The target is sortase B from Collinsella intestinalis, a member of an enzyme family that anchors proteins to the bacterial cell wall.

The target sequence, possibly one domain of the protein: MGWITVSGTSIDLPVALPSKNKARDWYLDHDAWGKRSELGCPYLDVRCKERGAHLLVFGHRLGRSRHMFTELAGTHEQSTFDAIGNATWNSRAGSEVFEPVLSLVVDKDDALIQRFEFDSPSELRDWLTELLARSAAHTGNASDIALEARRALTLVTCAEARRGGRRRTLIVFATR

The starting minibinder, 65 residues long: MSADEAFLFFLAQRFFEKVKYFHERGLDGEEREYYANMLIDVAREVFPEEERERYIEEMERLFRR

A model of the two together, with the target as the first chain:
């Protein structure tokens, strides 16, 4: 289990790591009692490594609620993105601060964001530069951050308020 | 202290801070359900089985304001 805090939002939440015996989206559909719930926990993609180059966290959007990652759903709009501060990731490895870089909207099956292995730091930086070129919103120094990045953290939520929408809003943070 | 113990201590502190925040704020039914489910998951990670029910009962009491 980890913990995510995002400055400029009410996000201050536990993050579950799904076991190999559970579906990747199990925590989106279950409460603590094992019953299905719209209020499922955020979860880390099982392909992520704790010390890997890219952490990918999925969270649900709850319509008009401020719960989960709902406040992130509009970050593809520049003015909404500009209000987002640093993300702090807490785990058994310690505390790590990631600065906001960019936001974009993709199809939920988009393979570009689902990258976890990089052969070198330059591959990670090239990947972030590609995301930046496709971004709908970004910080003023995003190019500098992308060229200096050591790790990335991505938070994912539904782009649309309705359930079952295929588009996802991604907000990408990095540490240098 | 081990890295596991340090992290569990961090989780316990976040649990109590969230309980306090929820109690002071007074949340509607949707927010209450969200925090209850999330806090129960944290409590199961952090506390021994014999203590969990006491903390769960405390959270239910706070939800019934």
């Amino acid at each position: 289990m980890g913990w995510i805090t995002v400055s400029g939002t009410s996000i201050d939440l536990p993050v579950a790591l799904p076991s190999k015996n559970k579906a990747r989206d199990w925590y989106l559909d279950h409460d603590a009692w094992g019953k299905r719930s719209e209020l499922g926990c955020p979860y880390l993609d099982v392909r992520c490594k704790e010390r890997g180059a890219h952490l990918l966290v999925f969270g649900h959007r709850l319509g008009r609620s401020r719960h989960m990652f709902t406040e992130l759903a509009g970050t593809h709009e520049q003015s909404t993105f500009d209000a987002i501060g640093n993300a702090t990731w807490n785990s058994r490895a310690g505390s790590e601060v990631f600065e906001p870089v960019l936001s974009l909207v993709v199809d939920k099956d988009d393979a570009l964001i689902q990258r976890f292995e990089f052969d070198s730091p330059s591959e990670l930086r090239d990947w972030l530069t590609e995301l930046l070129a496709r971004s709908a919103a970004h910080t003023g120094n995003a190019s500098d951050i992308a060229l200096e990045a050591r790790r990335a953290l991505t938070l994912v939520t539904c782009a649309e308020a309705r359930r079952g929408g295929r588009r996802r809003t991604l907000i990408v943070f990095a540490t240098r | 202290m081990s890295a596991d113990e340090a992290f569990l201590f961090f989780l316990a502190q976040r649990f109590f801070e969230k309980v306090k925040y929820f109690h002071e704020r007074g949340l509607d039914g949707e927010e209450r359900e969200y925090y209850a489910n999330m806090l129960i998951d944290v409590a199961r990670e952090v506390f021994p089985e014999e203590e969990r029910e006491r903390y769960i009962e405390e959270m239910e009491r706070l939800f019934r304001r």

The site spans strands carrying target Trp3, Asp12, Leu13 and Pro14, and loops carrying Leu39, His67 and Arg92. The binder lays its first two helices across it. Every binding outcome here comes from scoring the interface of a predicted structure, so neither structures nor outcomes are measured. Each variant is compared with the baseline, the best design so far.

We begin with Arg14Lys in the binder's first helix, and predicted affinity increases. Lysine keeps arginine's contact with target Trp3 and its salt bridge to Asp12, and also rests against that aspartate. The shorter cation may fit more snugly. This becomes the baseline.

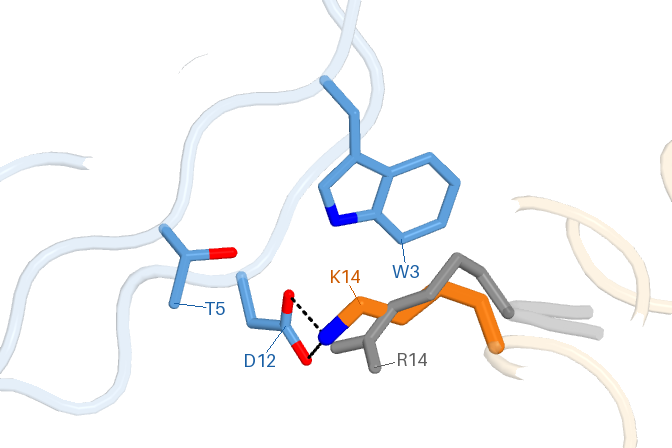
Arg14Lys, with the old side chain in gray, the new in orange, and target Trp3, Thr5 and Asp12 in blue. Dashes in these pictures mark polar contacts in a single prediction; some don't hold up in repeat predictions, and the text doesn't count them.

Next come Asp4Trp in the first helix and Val42Ile in the second, and computed binding goes down. Tryptophan lies against target Arg92, which aspartate only grazed, while isoleucine loses valine's contact with target Trp33. Either could be responsible, and neither is kept.

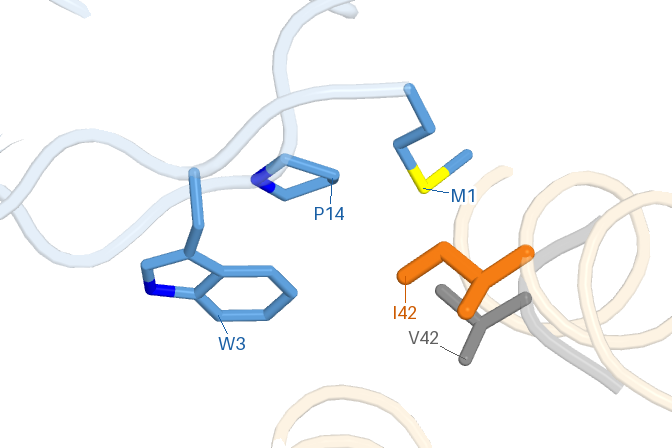
Val42Ile near target Met1, Trp3 and Pro14, with the old binder laid onto the new pose.

Phe7Met with Tyr35Leu scores far below the baseline. Binder Phe7 had covered target Met1, Gly2 and Asn90 through Arg92, whereas Tyr35, in the second helix, only brushed target Leu13. The variant cannot be placed reliably on the target. Losing the broad Phe7 ring is a plausible cause, but the mutations are not separated.

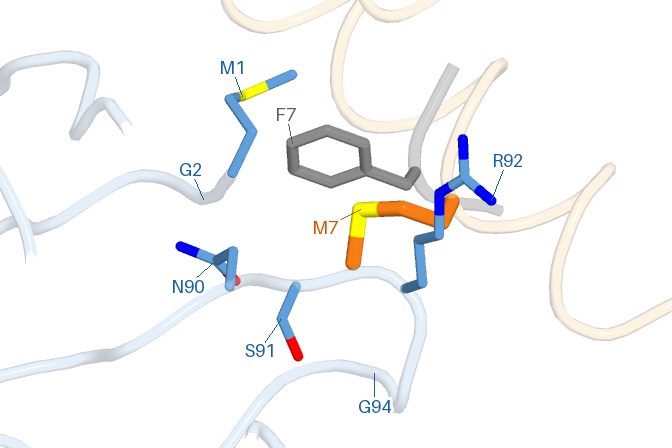
Phe7Met among target Met1, Gly2, Asn90, Ser91 and Arg92.

Combining Phe7Ala, Leu8Ile and Glu31Arg brings a large predicted loss. Again the Phe7 ring is gone and the docking is uncertain. But binder Leu8 had skimmed target Arg92, and Glu31 had rested on target His67, so we cannot blame the ring alone.

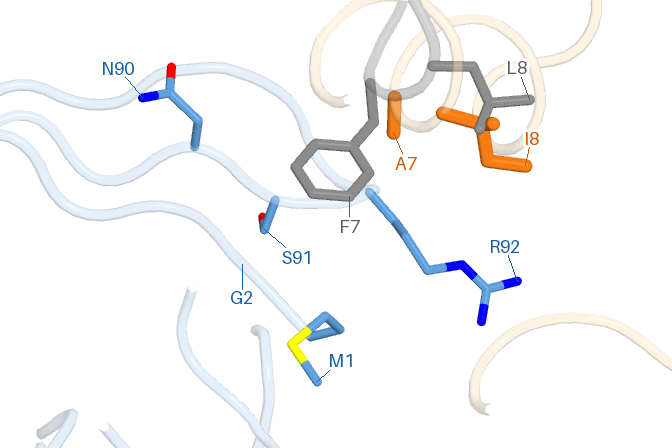
Phe7Ala and Leu8Ile beside target Met1, Gly2 and Asn90 through Arg92.

Tyr35Gln, by itself, is predicted to impair binding. The light touch on target Leu13 disappears and the binder shifts, separating its Leu11 from target Met1 and its Met38 from target Trp33. A flexible polar side chain may seat this helix less well than a ring.

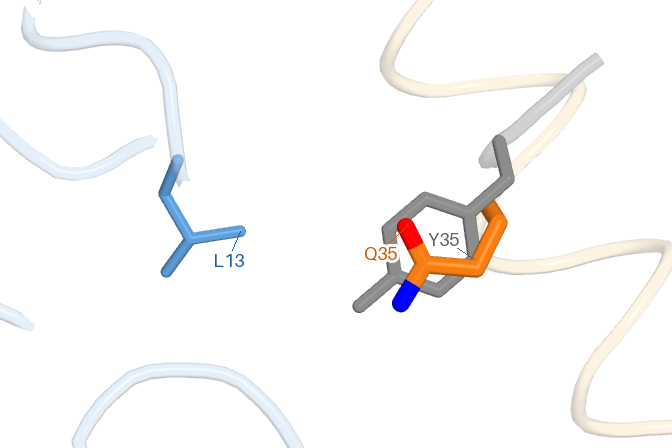
Tyr35Gln next to target Leu13.

With Leu11Lys in the first helix, predicted affinity is essentially unchanged. Leucine touched target Met1 and Trp3; lysine retains Trp3, perhaps through its hydrocarbon stem. Elsewhere, binder Glu30 gains a hydrogen bond to target Ser65. The baseline keeps leucine.

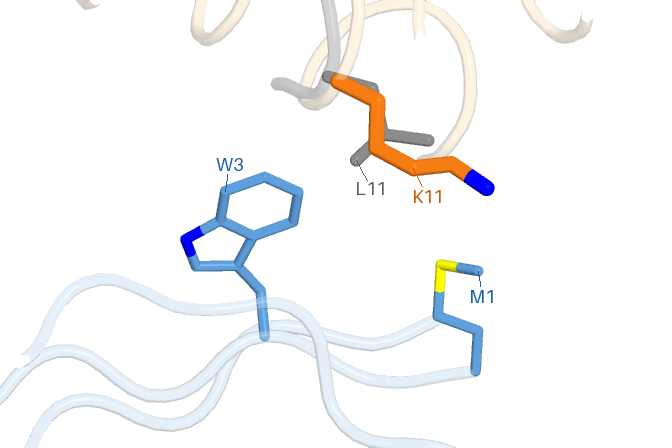
Leu11Lys with target Met1 and Trp3.

Now take Asp4Tyr: computed binding goes down sharply. Tyrosine makes fuller contact with target Arg92 than aspartate did, but binder Asp41 loses its salt bridge to target Lys35. A bulky ring here may disturb the wider interface, though the contacts hardly explain so large a drop.

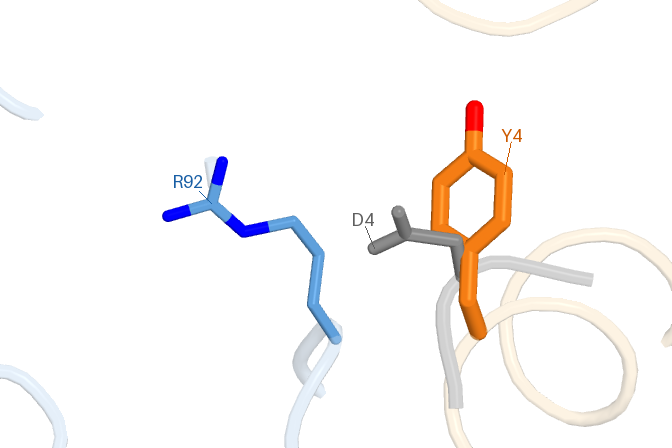
Asp4Tyr beside target Arg92.

Tyr35Phe gives a predicted gain. Without its hydroxyl, the ring lightly touches target Pro14 as well as Leu13, and plausibly suits these nonpolar neighbours better. Binder Phe15 also picks up target Trp33, and binder Glu30 forms a salt bridge with target Arg64, so part of the benefit may be indirect. We carry Phe35 forward.

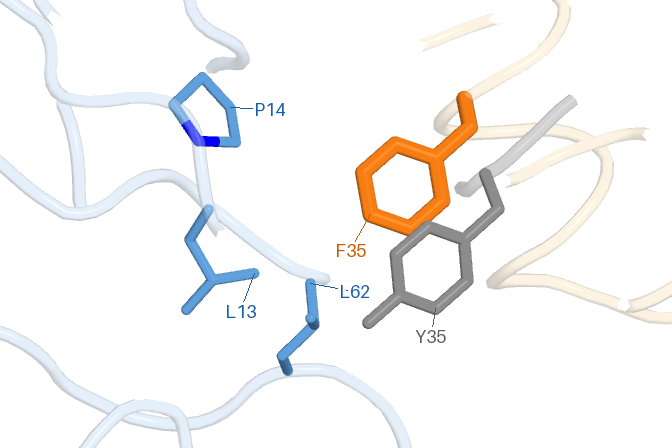
Tyr35Phe near target Leu13, Pro14 and Leu62.

Pairing Lys18Arg in the first helix with Tyr34Trp in the second is predicted to improve binding. Arginine preserves lysine's contact with target Trp3, along with the salt bridge and backbone hydrogen bond to Asp12. Tryptophan keeps tyrosine's contact with target Leu39 and its hydrogen bond to the Gly40 backbone, but trades Asp31, Ser37 and Leu62 for Leu13, Pro14, Cys41, Pro42 and Met68. That more hydrophobic setting should suit an indole, although neither mutation is tested alone. Both enter the baseline.

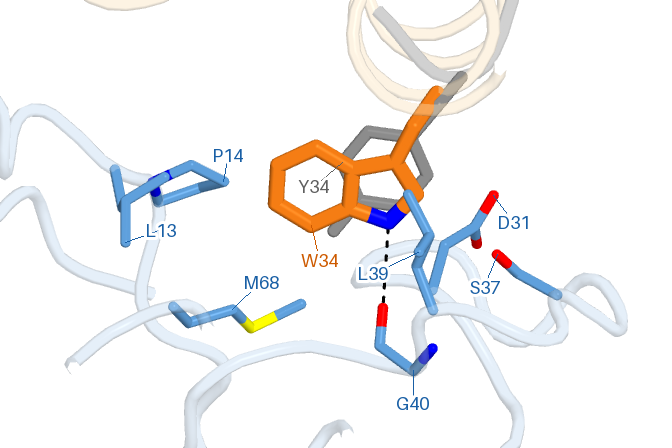
Tyr34Trp amid target Leu13, Pro14, Asp31, Ser37, Leu39, Gly40 and Met68.

For Glu30Leu, Glu31Ile and Val42Ala, all in the second helix, predicted affinity decreases steeply. Before, both glutamates met target Leu39, Glu31 only faintly, Glu30 paired with target Arg64, and Val42 sat against target Trp33. No dependable arrangement emerges afterwards, so there are no new contacts to interpret.

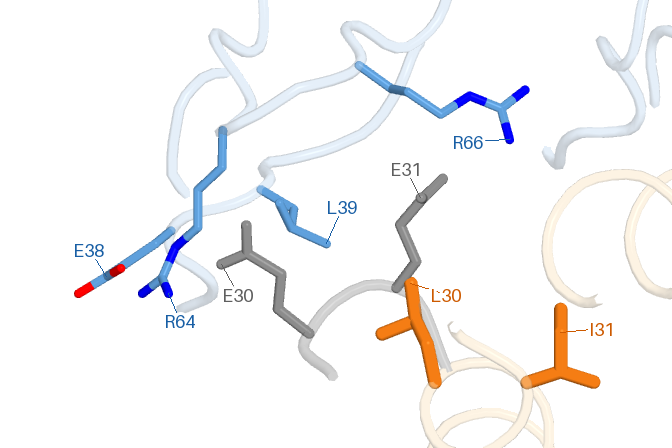
Glu30Leu and Glu31Ile near target Glu38, Leu39, Arg64 and Arg66, with the variant laid onto the earlier design's pose.

Glu30Leu alone scores level with the baseline. Leucine still touches target Leu39, giving up both the salt bridge to Arg64 and a close approach to the like-charged Glu38. Those effects may cancel. This mutation is not enough to explain the preceding loss, and Glu30 stays.

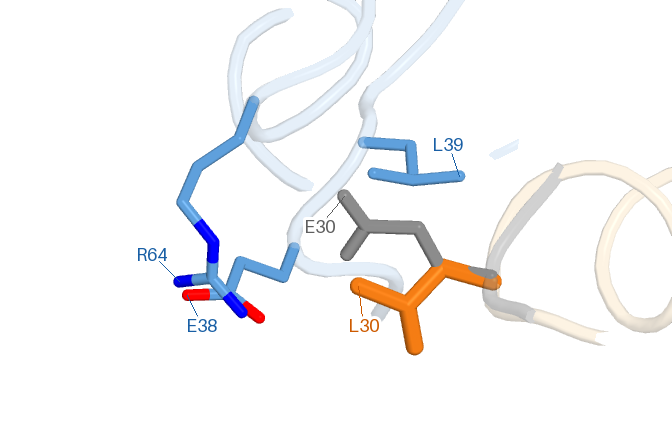
Glu30Leu with target Glu38, Leu39 and Arg64.

When Glu31Ile, Ala43Ile and Arg52Ala come together, computed binding goes up. Binder Ile31 settles against target His67, where glutamate only grazed Leu39. Positions 43 and 52, in the second and third helices, have no lasting target contact before or after, but could act through the binder's own fold. The credit belongs to the set, and all three are kept.

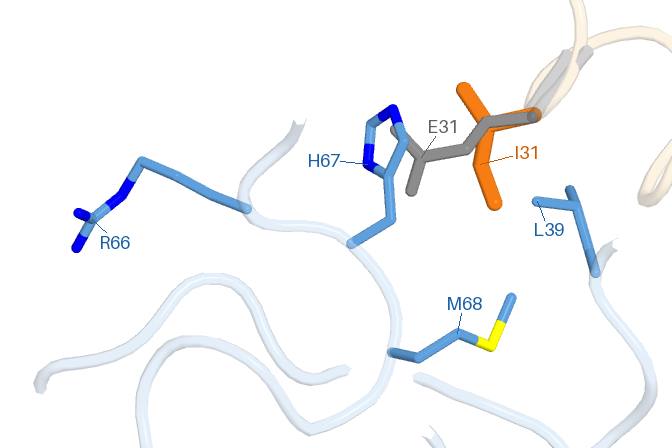
Glu31Ile near target Leu39, Arg66, His67 and Met68.

Phe35Ala produces a large predicted loss. In this baseline the ring lies on target Trp3, and alanine loses that contact. Binder Trp34 also loses target Pro42, and binder Glu45 its hydrogen bond to target Trp33. As with glutamine, removing the ring seems to unsettle other parts of the interface.

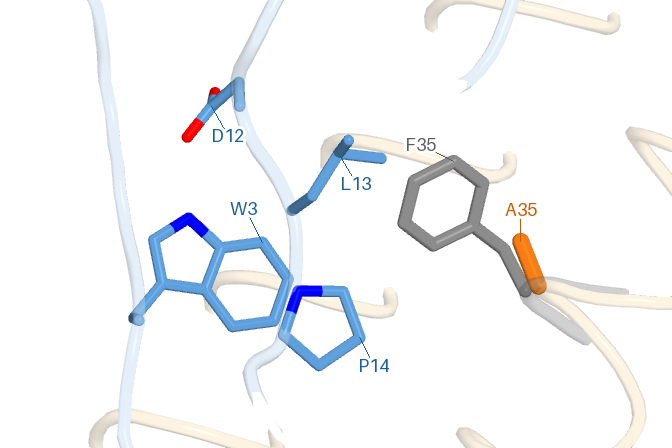
Phe35Ala beside target Trp3, Asp12, Leu13 and Pro14.

Asp4Lys plus Asn37Arg leaves computed binding about where it was. Position 4 gives up the salt bridge it now makes with target Arg92. In the second helix, Arg37 presses against target Lys35, which asparagine only brushed, despite their like charges. The bridge appears dispensable, unless the other mutation compensates. Neither is adopted.

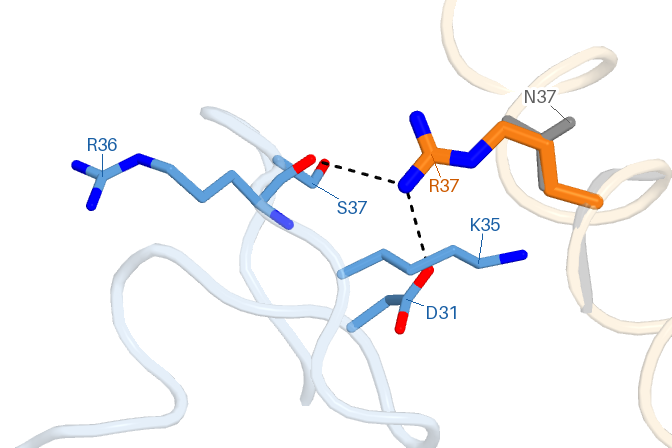
Asn37Arg near target Asp31, Lys35, Arg36 and Ser37.

The variant with Asp4Tyr and Ile31Met scores far below the baseline. It replaces the partners of target Arg92 and His67, and its position on the target is unresolved. The earlier Asp4Tyr result makes tyrosine a suspect, without clearing methionine.

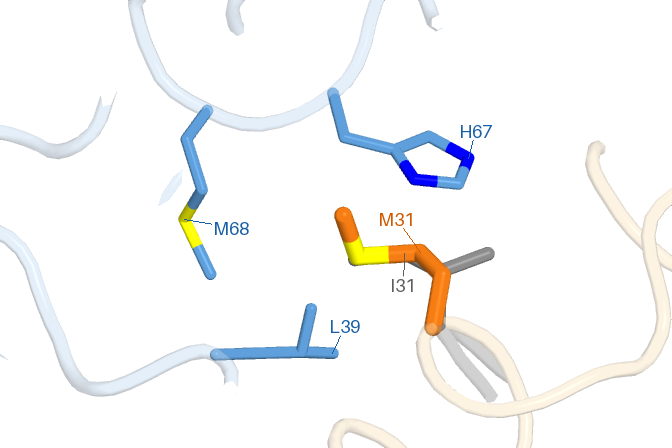
Ile31Met with target Leu39, His67 and Met68.

Val42Ala makes no appreciable difference to predicted affinity. Alanine still reaches target Trp33, so a small side chain seems sufficient, though the baseline retains valine. Each mutation from the Glu30Leu, Glu31Ile and Val42Ala trio has now been tolerated in another setting, suggesting that their joint loss depends on the combination or its background.

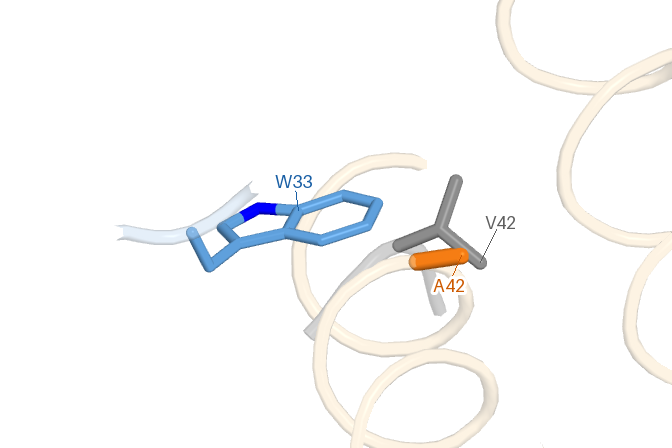
Val42Ala next to target Trp33.

Asp4Ser, Phe10Tyr and Lys14Gln together are predicted to impair binding severely. They remove the charges that paired with target Arg92 and Asp12, and add a hydroxyl to a ring that lay on target Trp3 and Asn90. Any of these could weaken the first helix's hold, but no trustworthy complex is available to tell us which.

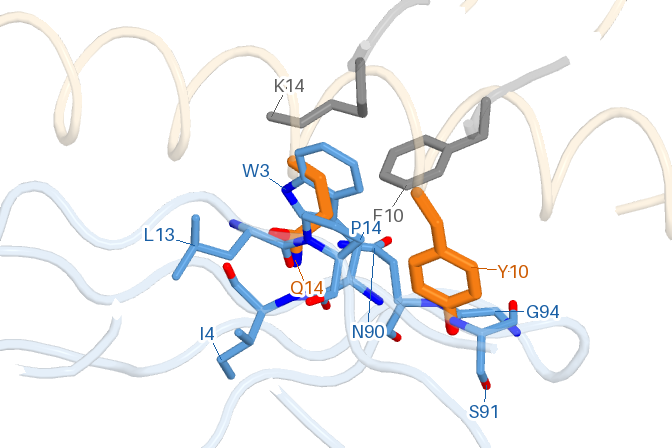
Phe10Tyr and Lys14Gln near target Trp3, Leu13, Pro14 and Asn90, with the variant laid onto the earlier design's pose.

With Ile56Val in the third helix, computed binding holds steady. Neither side chain makes sustained contact with the target, which fits the lack of change, and isoleucine stays.

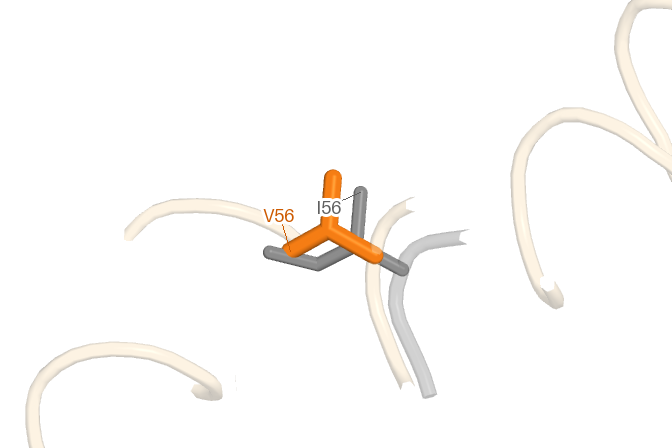
Ile56Val, with no target residue close enough to draw.

The best design overall carries Arg14Lys, Lys18Arg, Glu31Ile, Tyr34Trp, Tyr35Phe, Ala43Ile and Arg52Ala. It scores far above the start, and its interface is predicted with confidence.

Its sequence: MSADEAFLFFLAQKFFERVKYFHERGLDGEIREWFANMLIDVIREVFPEEEAERYIEEMERLFRR

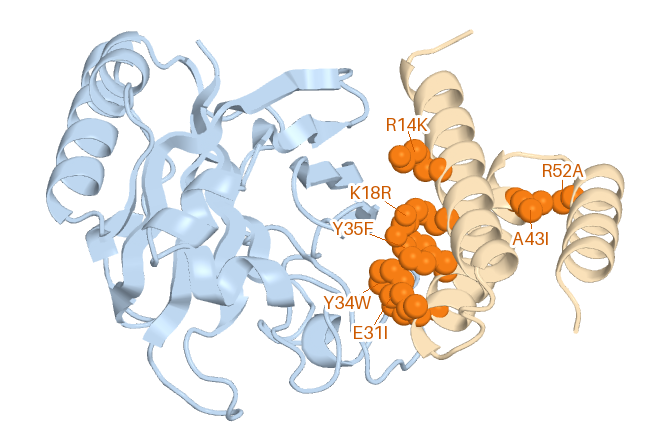
The whole final complex, with the target in pale blue, the binder in pale orange, and side chains that differ from the start as orange spheres.

So what does this target want? On the binder's first helix, the predictions favor designs with phenylalanines at 7, 10 and 15, covering the surface around target Met1, Trp3, Trp33 and Asn90. Beside them, they favor positive charges facing target Asp12: lysine at 14 and, in the best design, arginine at 18.

On the second helix, they favor a nonpolar ring at 35, where phenylalanine scores above tyrosine. Tryptophan at 34 reaches the hydrophobic patch around target Pro14, Leu39 and Met68 while hydrogen bonding to the Gly40 backbone, and isoleucine at 31 meets target His67, although both of these predicted gains come in company with other mutations.

Binder positions 11, 30, 42 and 56 tolerate the single mutations tried. The predictions argue against a bulky aromatic at 4, against alanine or glutamine at 35 and, less directly, against giving up Phe7. They also caution that mutations tolerated separately may not be tolerated together.